# Shaping a minibinder for an Enterobacteriaceae acetyltransferase

The target is an Enterobacteriaceae acetyltransferase, or possibly one domain of it, from the group that includes N-acetylases of ribosomal proteins.

Target sequence: MHGIGEMAIYECEKPLEIIGFGGISVRPLEHEQTHNLGYRFATAAWGKGLATEFCQRMLDYAFDERQLGRITAVVRPNHLASQRVLLKAGLALRGQVADVANAAPSLFYALSIDEWHRHRQGMIRHPNSGLIGF

Starting binder: MKSRIKIVFDFDDMRKRAKTRRDRRRFLFFLKRFRKFLKKLLKSSKNPEFPDVQAHASSNAKNLKAFLASLESEVEELEKEE

Folding the sequences together gives this model.
Amino acid sequence: MHGIGEMAIYECEKPLEIIGFGGISVRPLEHEQTHNLGYRFATAAWGKGLATEFCQRMLDYAFDERQLGRITAVVRPNHLASQRVLLKAGLALRGQVADVANAAPSLFYALSIDEWHRHRQGMIRHPNSGLIGF
Amino acid sequence: MKSRIKIVFDFDDMRKRAKTRRDRRRFLFFLKRFRKFLKKLLKSSKNPEFPDVQAHASSNAKNLKAFLASLESEVEELEKEE
């Protein structure tokens, strides 16, 4: 029932070097419980597809093992790379949220379990394509 | 075939499962390495209030400095159990 707390992320080629952290937290939003995906990678780890892999594996866990109904994420409008990561992982832009004082609203993304299943049907047509799933 | 990342379960779960002296030493080693990572991340962060992707609203109430302080306290506590 609880959220998925902070997890450490390692690069397999450097198994003693932590490159990021992230997880899924449980939050109320306007009388509704939400499950929010978050991560933060060191800048040296950017541009390698690792954040996308992390998001995909967290979504697999959330939908497949935990049977959560929907995953949300919030990202700053000037963080274009993270926006692309969320899109590649299958989340869709749904709106905005004013969660940072004196700044432009953050972008609100979501993916439902039904949408996630439909995306997997496309991936199943190419089974055994590798560990990265796309 | 090969994943490029390894994901370790959350800190609370690791803490709960560290029952033996060996498990607690492994957890301490992990915390010290994560502490090093957080210190490096803090040095490289130009704007810590604008995270890449964050949990909705509650992540804004926590910052890397508070996380690091909590981690430092836990490392000290575990080292006393030596």

All structures and outcomes here are computed predictions, not measurements.

## Binder helices and the long loop

What happens when the binder swaps lysine 2 to methionine, phenylalanine 30 to glutamine and phenylalanine 67 to asparagine? Lys2 has no lasting partner, while the helical Phe30 and Phe67 rest against target Ala8 and Phe21, respectively.

Result: Predicted binding is reduced, so the starting design remains the current lead. The binder shifts, and both polar replacements only graze the target, probably covering its nonpolar surface less well.

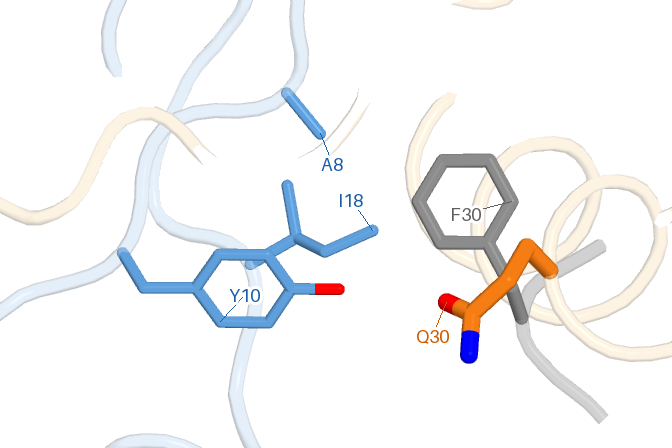
Phenylalanine 30 to glutamine, with the old side chain gray, the new one orange, and target Ala8, Tyr10 and Ile18 blue. In every panel, a dashed line is a polar contact in that particular model; some don't hold up in repeat predictions, and the text doesn't count them.

What about methionine 1 to leucine with serine 58 to isoleucine? Both occupy loops, where Met1 is unengaged and Ser58 brushes target Ser25.

Result: Predicted binding is essentially unchanged, and the current lead stays. The pose moves, but neither new side chain finds a partner.

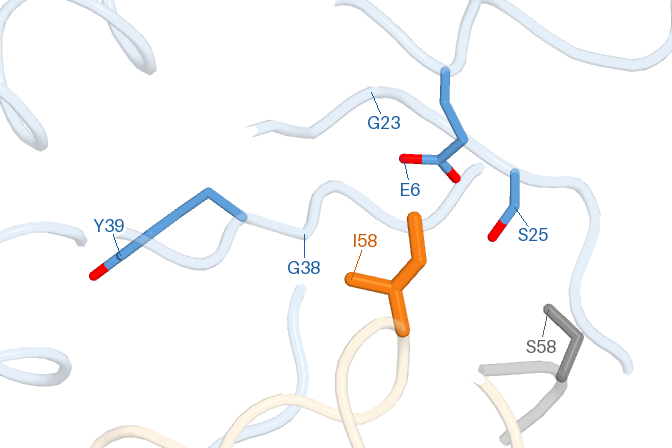
Serine 58 to isoleucine near target Ser25, Gly38 and Tyr39, with the old binder overlaid on the new pose.

How does the binder's long loop take aspartate 52 to proline, histidine 56 to glycine and serine 58 to glycine? Asp52 hydrogen-bonds to target His79; the others skim target Ser25, Arg27 and Val74.

Result: Predicted binding is about the same, and the swaps are dropped. Pro52 loses the hydrogen bond and the glycines make little or no contact, suggesting that the original side chains contribute little here.

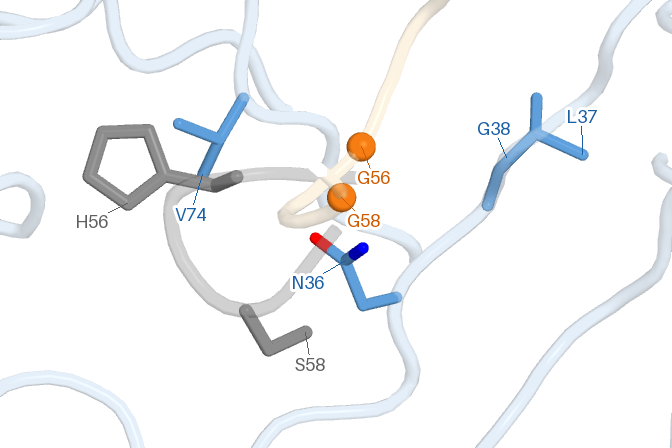
Histidine 56 and serine 58 to glycine, near target Asn36, Leu37, Gly38 and Val74.

What follows from phenylalanine 11 to tyrosine, leucine 41 to methionine and aspartate 52 to phenylalanine? Phe11 lies against target Glu6 and pairs with its backbone, Leu41 meets target Arg40, and Asp52 bonds to target His79.

Result: This candidate is inferior by the score. Tyr11 keeps the old contacts, Met41 adds target Ala42, and Phe52 trades target His79 for Tyr39, Arg40 and Ser82. These contacts do not explain the decline.

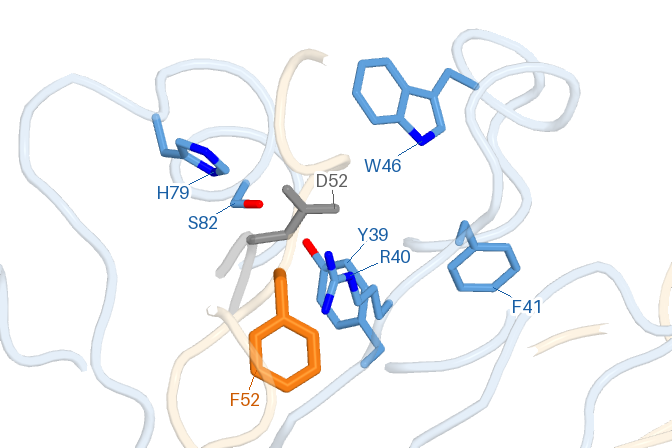
Aspartate 52 to phenylalanine among target Tyr39, Arg40, His79 and Ser82.

## The paired strand and its neighbors

How do isoleucine 5 to leucine, phenylalanine 11 to valine and histidine 56 to asparagine fare? Ile5, on the binder's strand, nestles among target Ile9, Leu50, Glu53 and Phe54. Phe11 covers target Glu6, and His56 grazes target Arg27 and Val74.

Result: The swaps are predicted to destabilize the complex. Leu5 keeps the same neighbors in a shifted pose, but Val11 retains only its backbone bond. Losing that ring may be part of the cost.

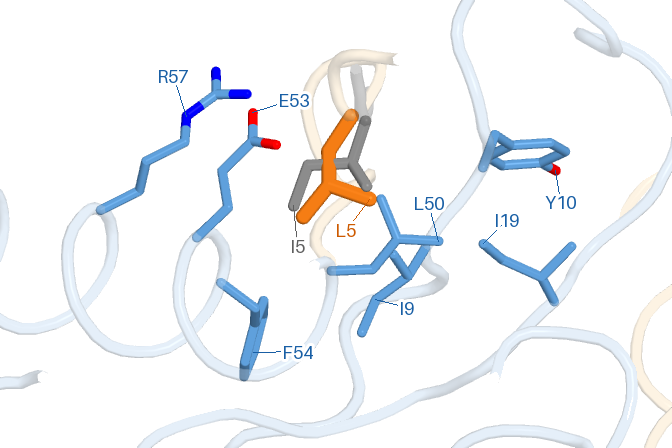
Isoleucine 5 to leucine beside target Ile9, Leu50, Glu53 and Phe54.

What comes of isoleucine 7 to valine and phenylalanine 34 to aspartate? Strand residue Ile7 touches target Met7, Phe54 and Arg57; Phe34, on the second helix, covers target Ile18 and Phe21.

Result: Predicted binding is reduced. Val7 no longer reaches target Arg57, and binder Phe11 leaves target Glu6. Asp34 hydrogen-bonds to target Tyr10 and the Ile18 backbone, which probably cannot repay placing a charge on a greasy patch.

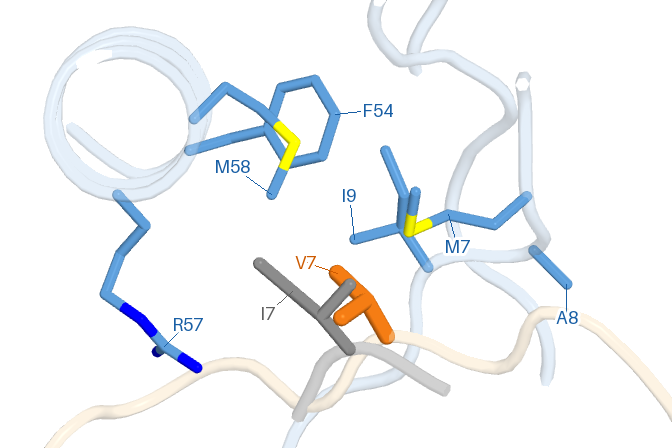
Isoleucine 7 to valine near target Met7, Phe54 and Arg57.

What about methionine 1 to leucine with proline 48 to glutamine? Met1 has no regular partner, and Pro48, in the long loop, just reaches target Arg40.

Result: Predicted binding is improved, and this becomes the current lead. Neither new residue holds the target, but binder Gln54, His56 and Ala57 gain contacts with target Ser82, Asp99 and Gly38, respectively. Removing proline may let the loop resettle, though that swap is never tested alone.

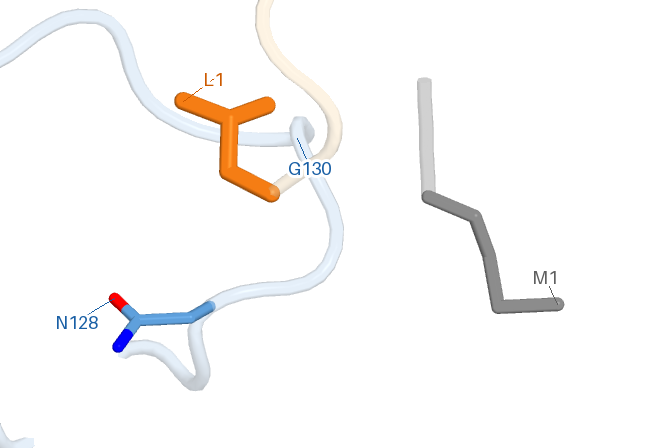
Methionine 1 to leucine near target Asn128 and Gly130, with the old binder overlaid on the new pose.

How does the complex respond to isoleucine 5 to glutamine, aspartate 10 to tyrosine and proline 51 to tryptophan? Ile5 sits among target Ile9, Leu50 and Phe54, Asp10 touches target Gly5, and Pro51 is unengaged.

Result: The candidate is far inferior by the score. Tyr10 finds the target's own Tyr10, and Trp51 reaches target Arg40 and Trp46, but Gln5 loses its packing and the strand pairing slips. A hydrophobic residue at position 5 probably helps hold the strand in register.

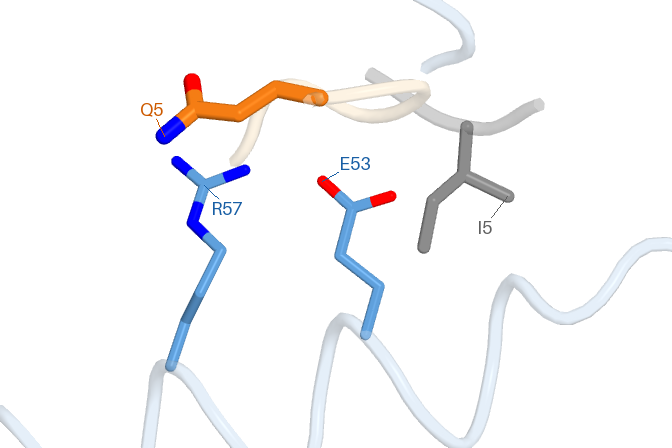
Isoleucine 5 to glutamine near target Glu53 and Arg57, with the old binder overlaid on the new pose.

What do arginine 4 to histidine, phenylalanine 50 to histidine and glutamine 54 to lysine do? Arg4 touches target Leu50 and hydrogen-bonds to target Cys12, Lys48 and Glu53. Phe50 now lacks a partner, and Gln54's backbone bonds to target Ser82.

Result: They are predicted to destabilize the complex. His4 loses target Lys48 and Leu50, perhaps for want of arginine's reach. Lys54 holds nothing, and binder His56 releases target Asn36 and Val74, so the loop may share the blame.

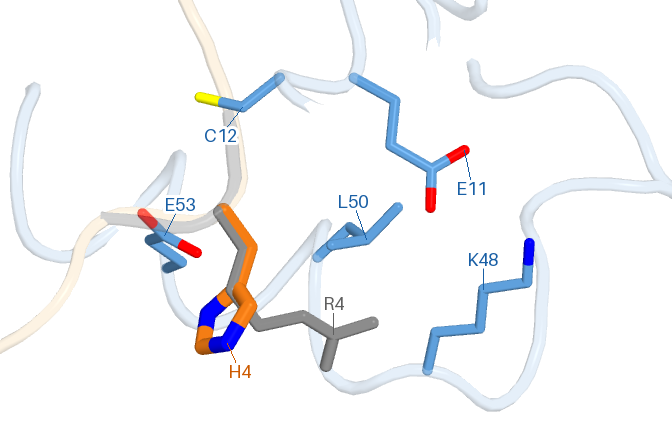
Arginine 4 to histidine beside target Cys12, Lys48, Leu50 and Glu53.

What is the effect of lysine 6 to glutamate, phenylalanine 37 to leucine and glutamine 54 to arginine? Lys6 pairs backbones with target Tyr10, helical Phe37 spans target Ile18 through Phe21, and Gln54 bonds to target Ser82.

Result: Predicted binding is greatly reduced. Glu6 keeps its pairing, while Leu37 falls short of target Phe21. Arg54 takes over the backbone bond to target Val74 from binder His56, suggesting a costly rearrangement of the loop.

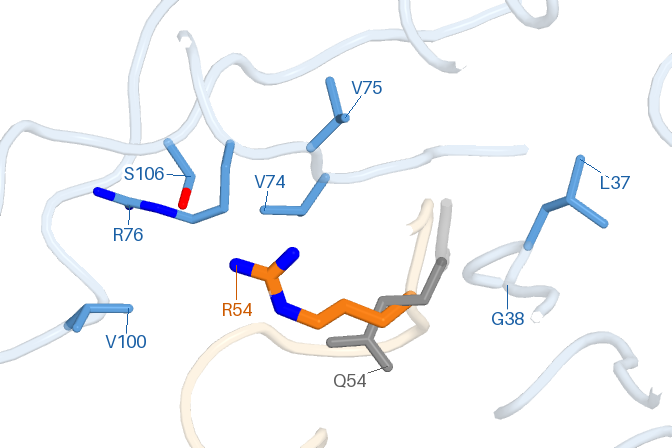
Glutamine 54 to arginine near target Val74 and Arg76, with the old binder overlaid on the new pose.

## Around target Glu6, Phe21 and Tyr39

What happens with aspartate 10 to proline, alanine 55 to valine and alanine 57 to proline? These loop residues touch target Gly5, Tyr39 and Gly38, respectively.

Result: The trio is predicted to stabilize the complex and joins the current lead. Pro10 spreads across target Gly3, Ile4, Gly5 and Met7. Val55 contacts target Gly38, Tyr39 and Leu86 and pairs with that tyrosine's backbone, while Pro57 hardly touches. Added nonpolar surface and stiffer loops may both help.

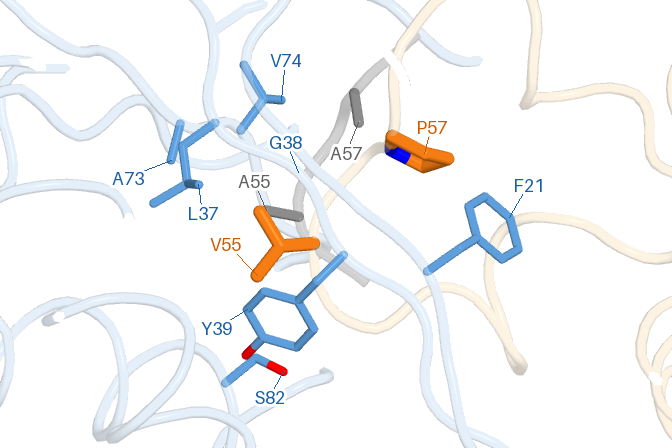
Alanine 55 to valine and alanine 57 to proline, near target Phe21, Gly38 and Tyr39.

How do serine 3 to threonine, phenylalanine 30 to leucine and valine 55 to aspartate compare? Ser3 hydrogen-bonds to target Glu53 and Arg57, Phe30 meets target Ala8, and Val55 sits by target Tyr39 and Leu86.

Result: The candidate is inferior by the score. Thr3 loses those hydrogen bonds, Leu30 turns to target Tyr10, and Asp55 leaves its site, its backbone bonding to target Ser25. A carboxylate probably suits valine's nonpolar niche poorly.

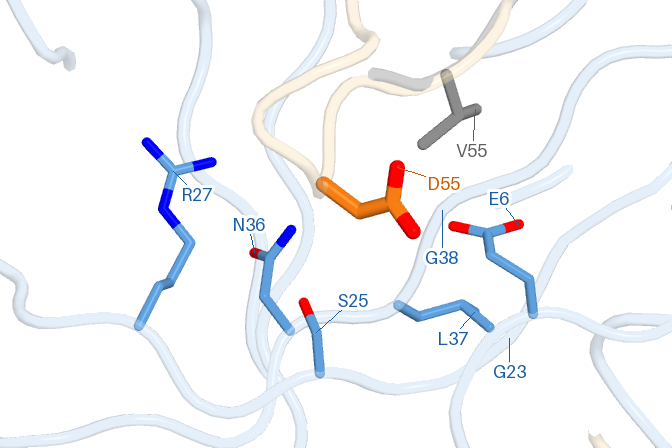
Valine 55 to aspartate near target Ser25 and Gly38, with the old binder overlaid on the new pose.

What about phenylalanine 11 to tyrosine, lysine 40 to arginine and leucine 41 to methionine? Phe11 now lies across target Glu6, Met7 and Ala8, Lys40 is unengaged, and Leu41 touches target Arg40.

Result: Predicted binding is sharply reduced. Met41 gains target Phe21, but Tyr11 disengages, and binder Ile7, Val8 and Pro10 also shed contacts. The added hydroxyl may be hard to accommodate against this strand.

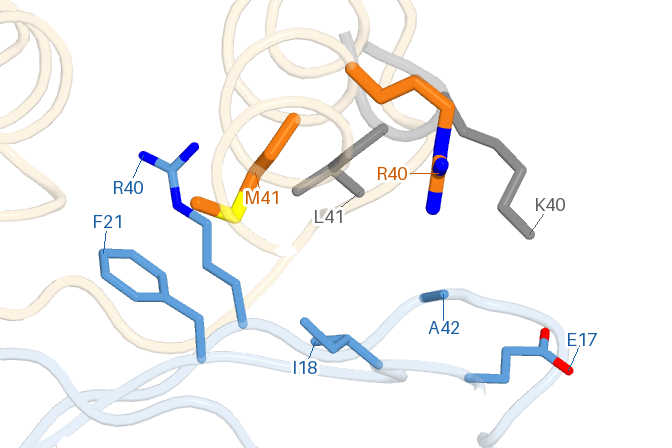
Leucine 41 to methionine and lysine 40 to arginine, near target Phe21, Arg40 and Ala42.

How does the long loop take proline 57 to phenylalanine and serine 59 to tryptophan? Pro57 skims target Phe21 and Gly38, and Ser59 has no lasting contact.

Result: The pair is predicted to destabilize the complex severely. Phe57 meets target Gly38 and Trp59 engages target Glu6 and Phe21, yet binder Ile7, Val8 and Pro10 lose contacts. The large rings may crowd the neighboring strand pairing.

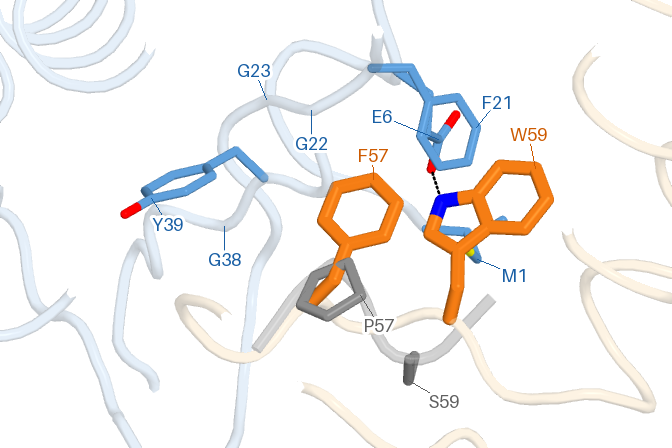
Proline 57 to phenylalanine and serine 59 to tryptophan, near target Glu6, Phe21 and Gly38.

What if phenylalanine 11 to tyrosine comes with leucine 64 to alanine? Phe11 covers target Glu6 through Ala8, and Leu64, on the third helix, leans on target Phe21.

Result: This candidate is far inferior by the score. Neither replacement keeps a steady hold. Tyrosine again looks ill suited, although alanine's short reach could also contribute.

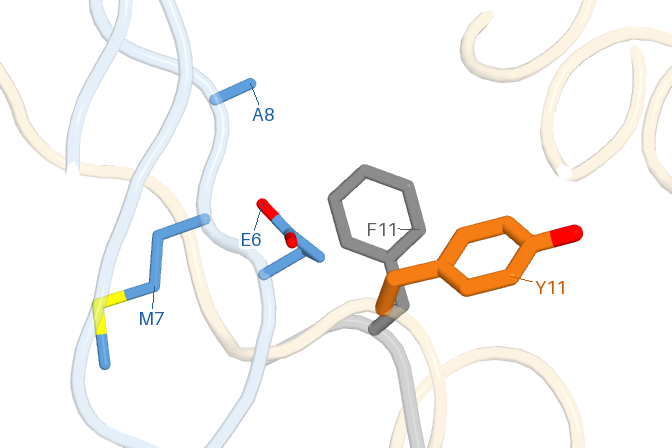
Phenylalanine 11 to tyrosine beside target Glu6, Met7 and Ala8.

What follows from proline 10 to isoleucine and lysine 62 to arginine? Pro10 covers target Gly3 through Gly5 and Met7, while helical Lys62 sits near the like charge of target Arg27.

Result: Predicted binding is reduced, despite a salt bridge from Arg62 to target Asp99. Ile10 takes binder Phe11's backbone bond to target Glu6, suggesting that proline helps keep this segment aligned.

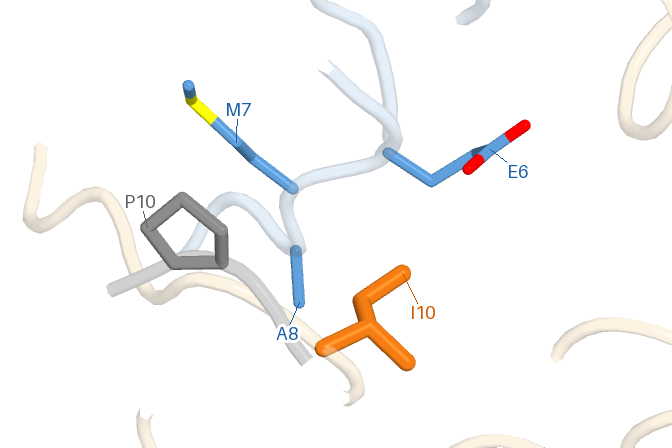
Proline 10 to isoleucine near target Glu6, Met7 and Ala8, with the old binder overlaid on the new pose.

## The binder's second helix and nearby loops

What do valine 8 to alanine, serine 44 to glutamate and valine 53 to glutamate bring? Val8 pairs backbones with target Ala8 and touches it and target Tyr10. Helical Ser44 is unengaged, and Val53's backbone bonds to target His79.

Result: The candidate is superior by the score and becomes the current lead. Binder Ala8 keeps the pairing, Glu44 hydrogen-bonds to the backbone and side chain of target Thr43, and binder Glu53 rests against target Trp46. Glutamate's longer reach may explain the gain, though no swap is isolated.

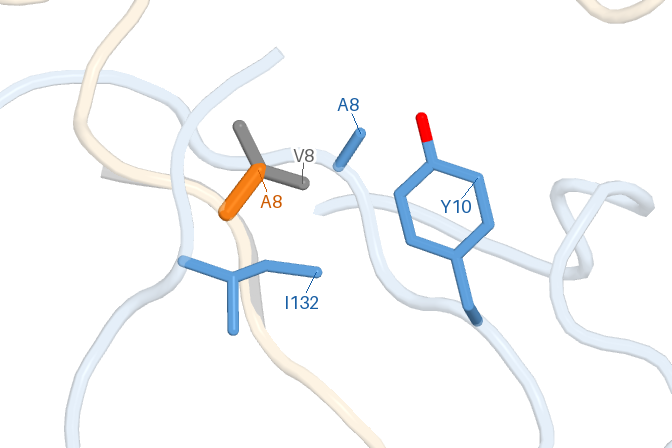
Valine 8 to alanine near target Ala8, Tyr10 and Ile132.

How do phenylalanine 37 to leucine and aspartate 52 to proline fare? Phe37 spans target Ile18 through Phe21, and Asp52 now only brushes target Trp46, His79 and Ser82.

Result: Predicted binding is about unchanged, and the current lead stays. Pro52 remains peripheral. Leu37 loses target Phe21, but binder Phe30 gains target Ile18, possibly compensating.

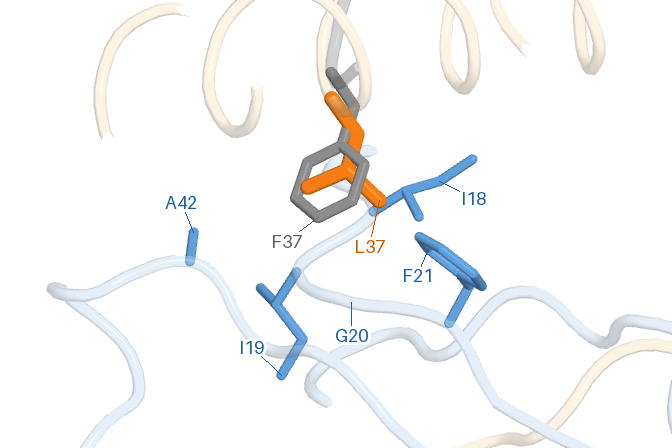
Phenylalanine 37 to leucine beside target Ile18, Ile19, Gly20 and Phe21.

## The whole interface

The best design carries the new Leu1, Ala8, Pro10, Glu44, Gln48, Glu53, Val55 and Pro57. It is far superior to the start by the score, and its interface is predicted with confidence.

Final binder: LKSRIKIAFPFDDMRKRAKTRRDRRRFLFFLKRFRKFLKKLLKESKNQEFPDEQVHPSSNAKNLKAFLASLESEVEELEKEE

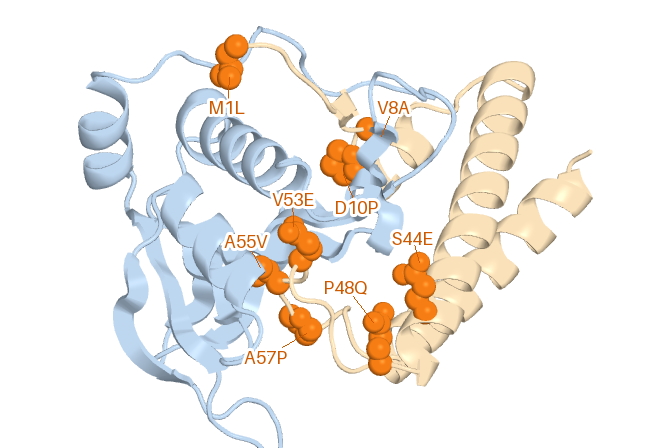
The final complex, with the target pale blue, the binder pale orange and side chains that differ from the start as orange spheres.

The predictions favor a binder strand whose backbone pairs along target Glu6 to Cys12. They favor a long arginine at position 4, hydrophobic Ile5 and Ile7 against target Phe54, proline at 10 and phenylalanine at 11; alanine suffices at 8. In the final model, binder Ile7 and Phe9 also pair with Ile132 in the target's tail.

Around target Phe21, the predictions favor nonpolar side chains at binder positions 34, 37, 38, 41, 64 and 67, with leucine apparently tolerable at 37. They also favor a compact hydrophobic residue at 55 against target Tyr39, and glutamate at 44 reaching target Thr43.

Since swaps come in groups, these preferences are inferences. The predictions argue against polar or charged residues at binder positions 5, 30, 34, 55 and 67, tyrosine at 11, and bulky rings at 57 and 59 together, where new contacts come with losses along the paired strand.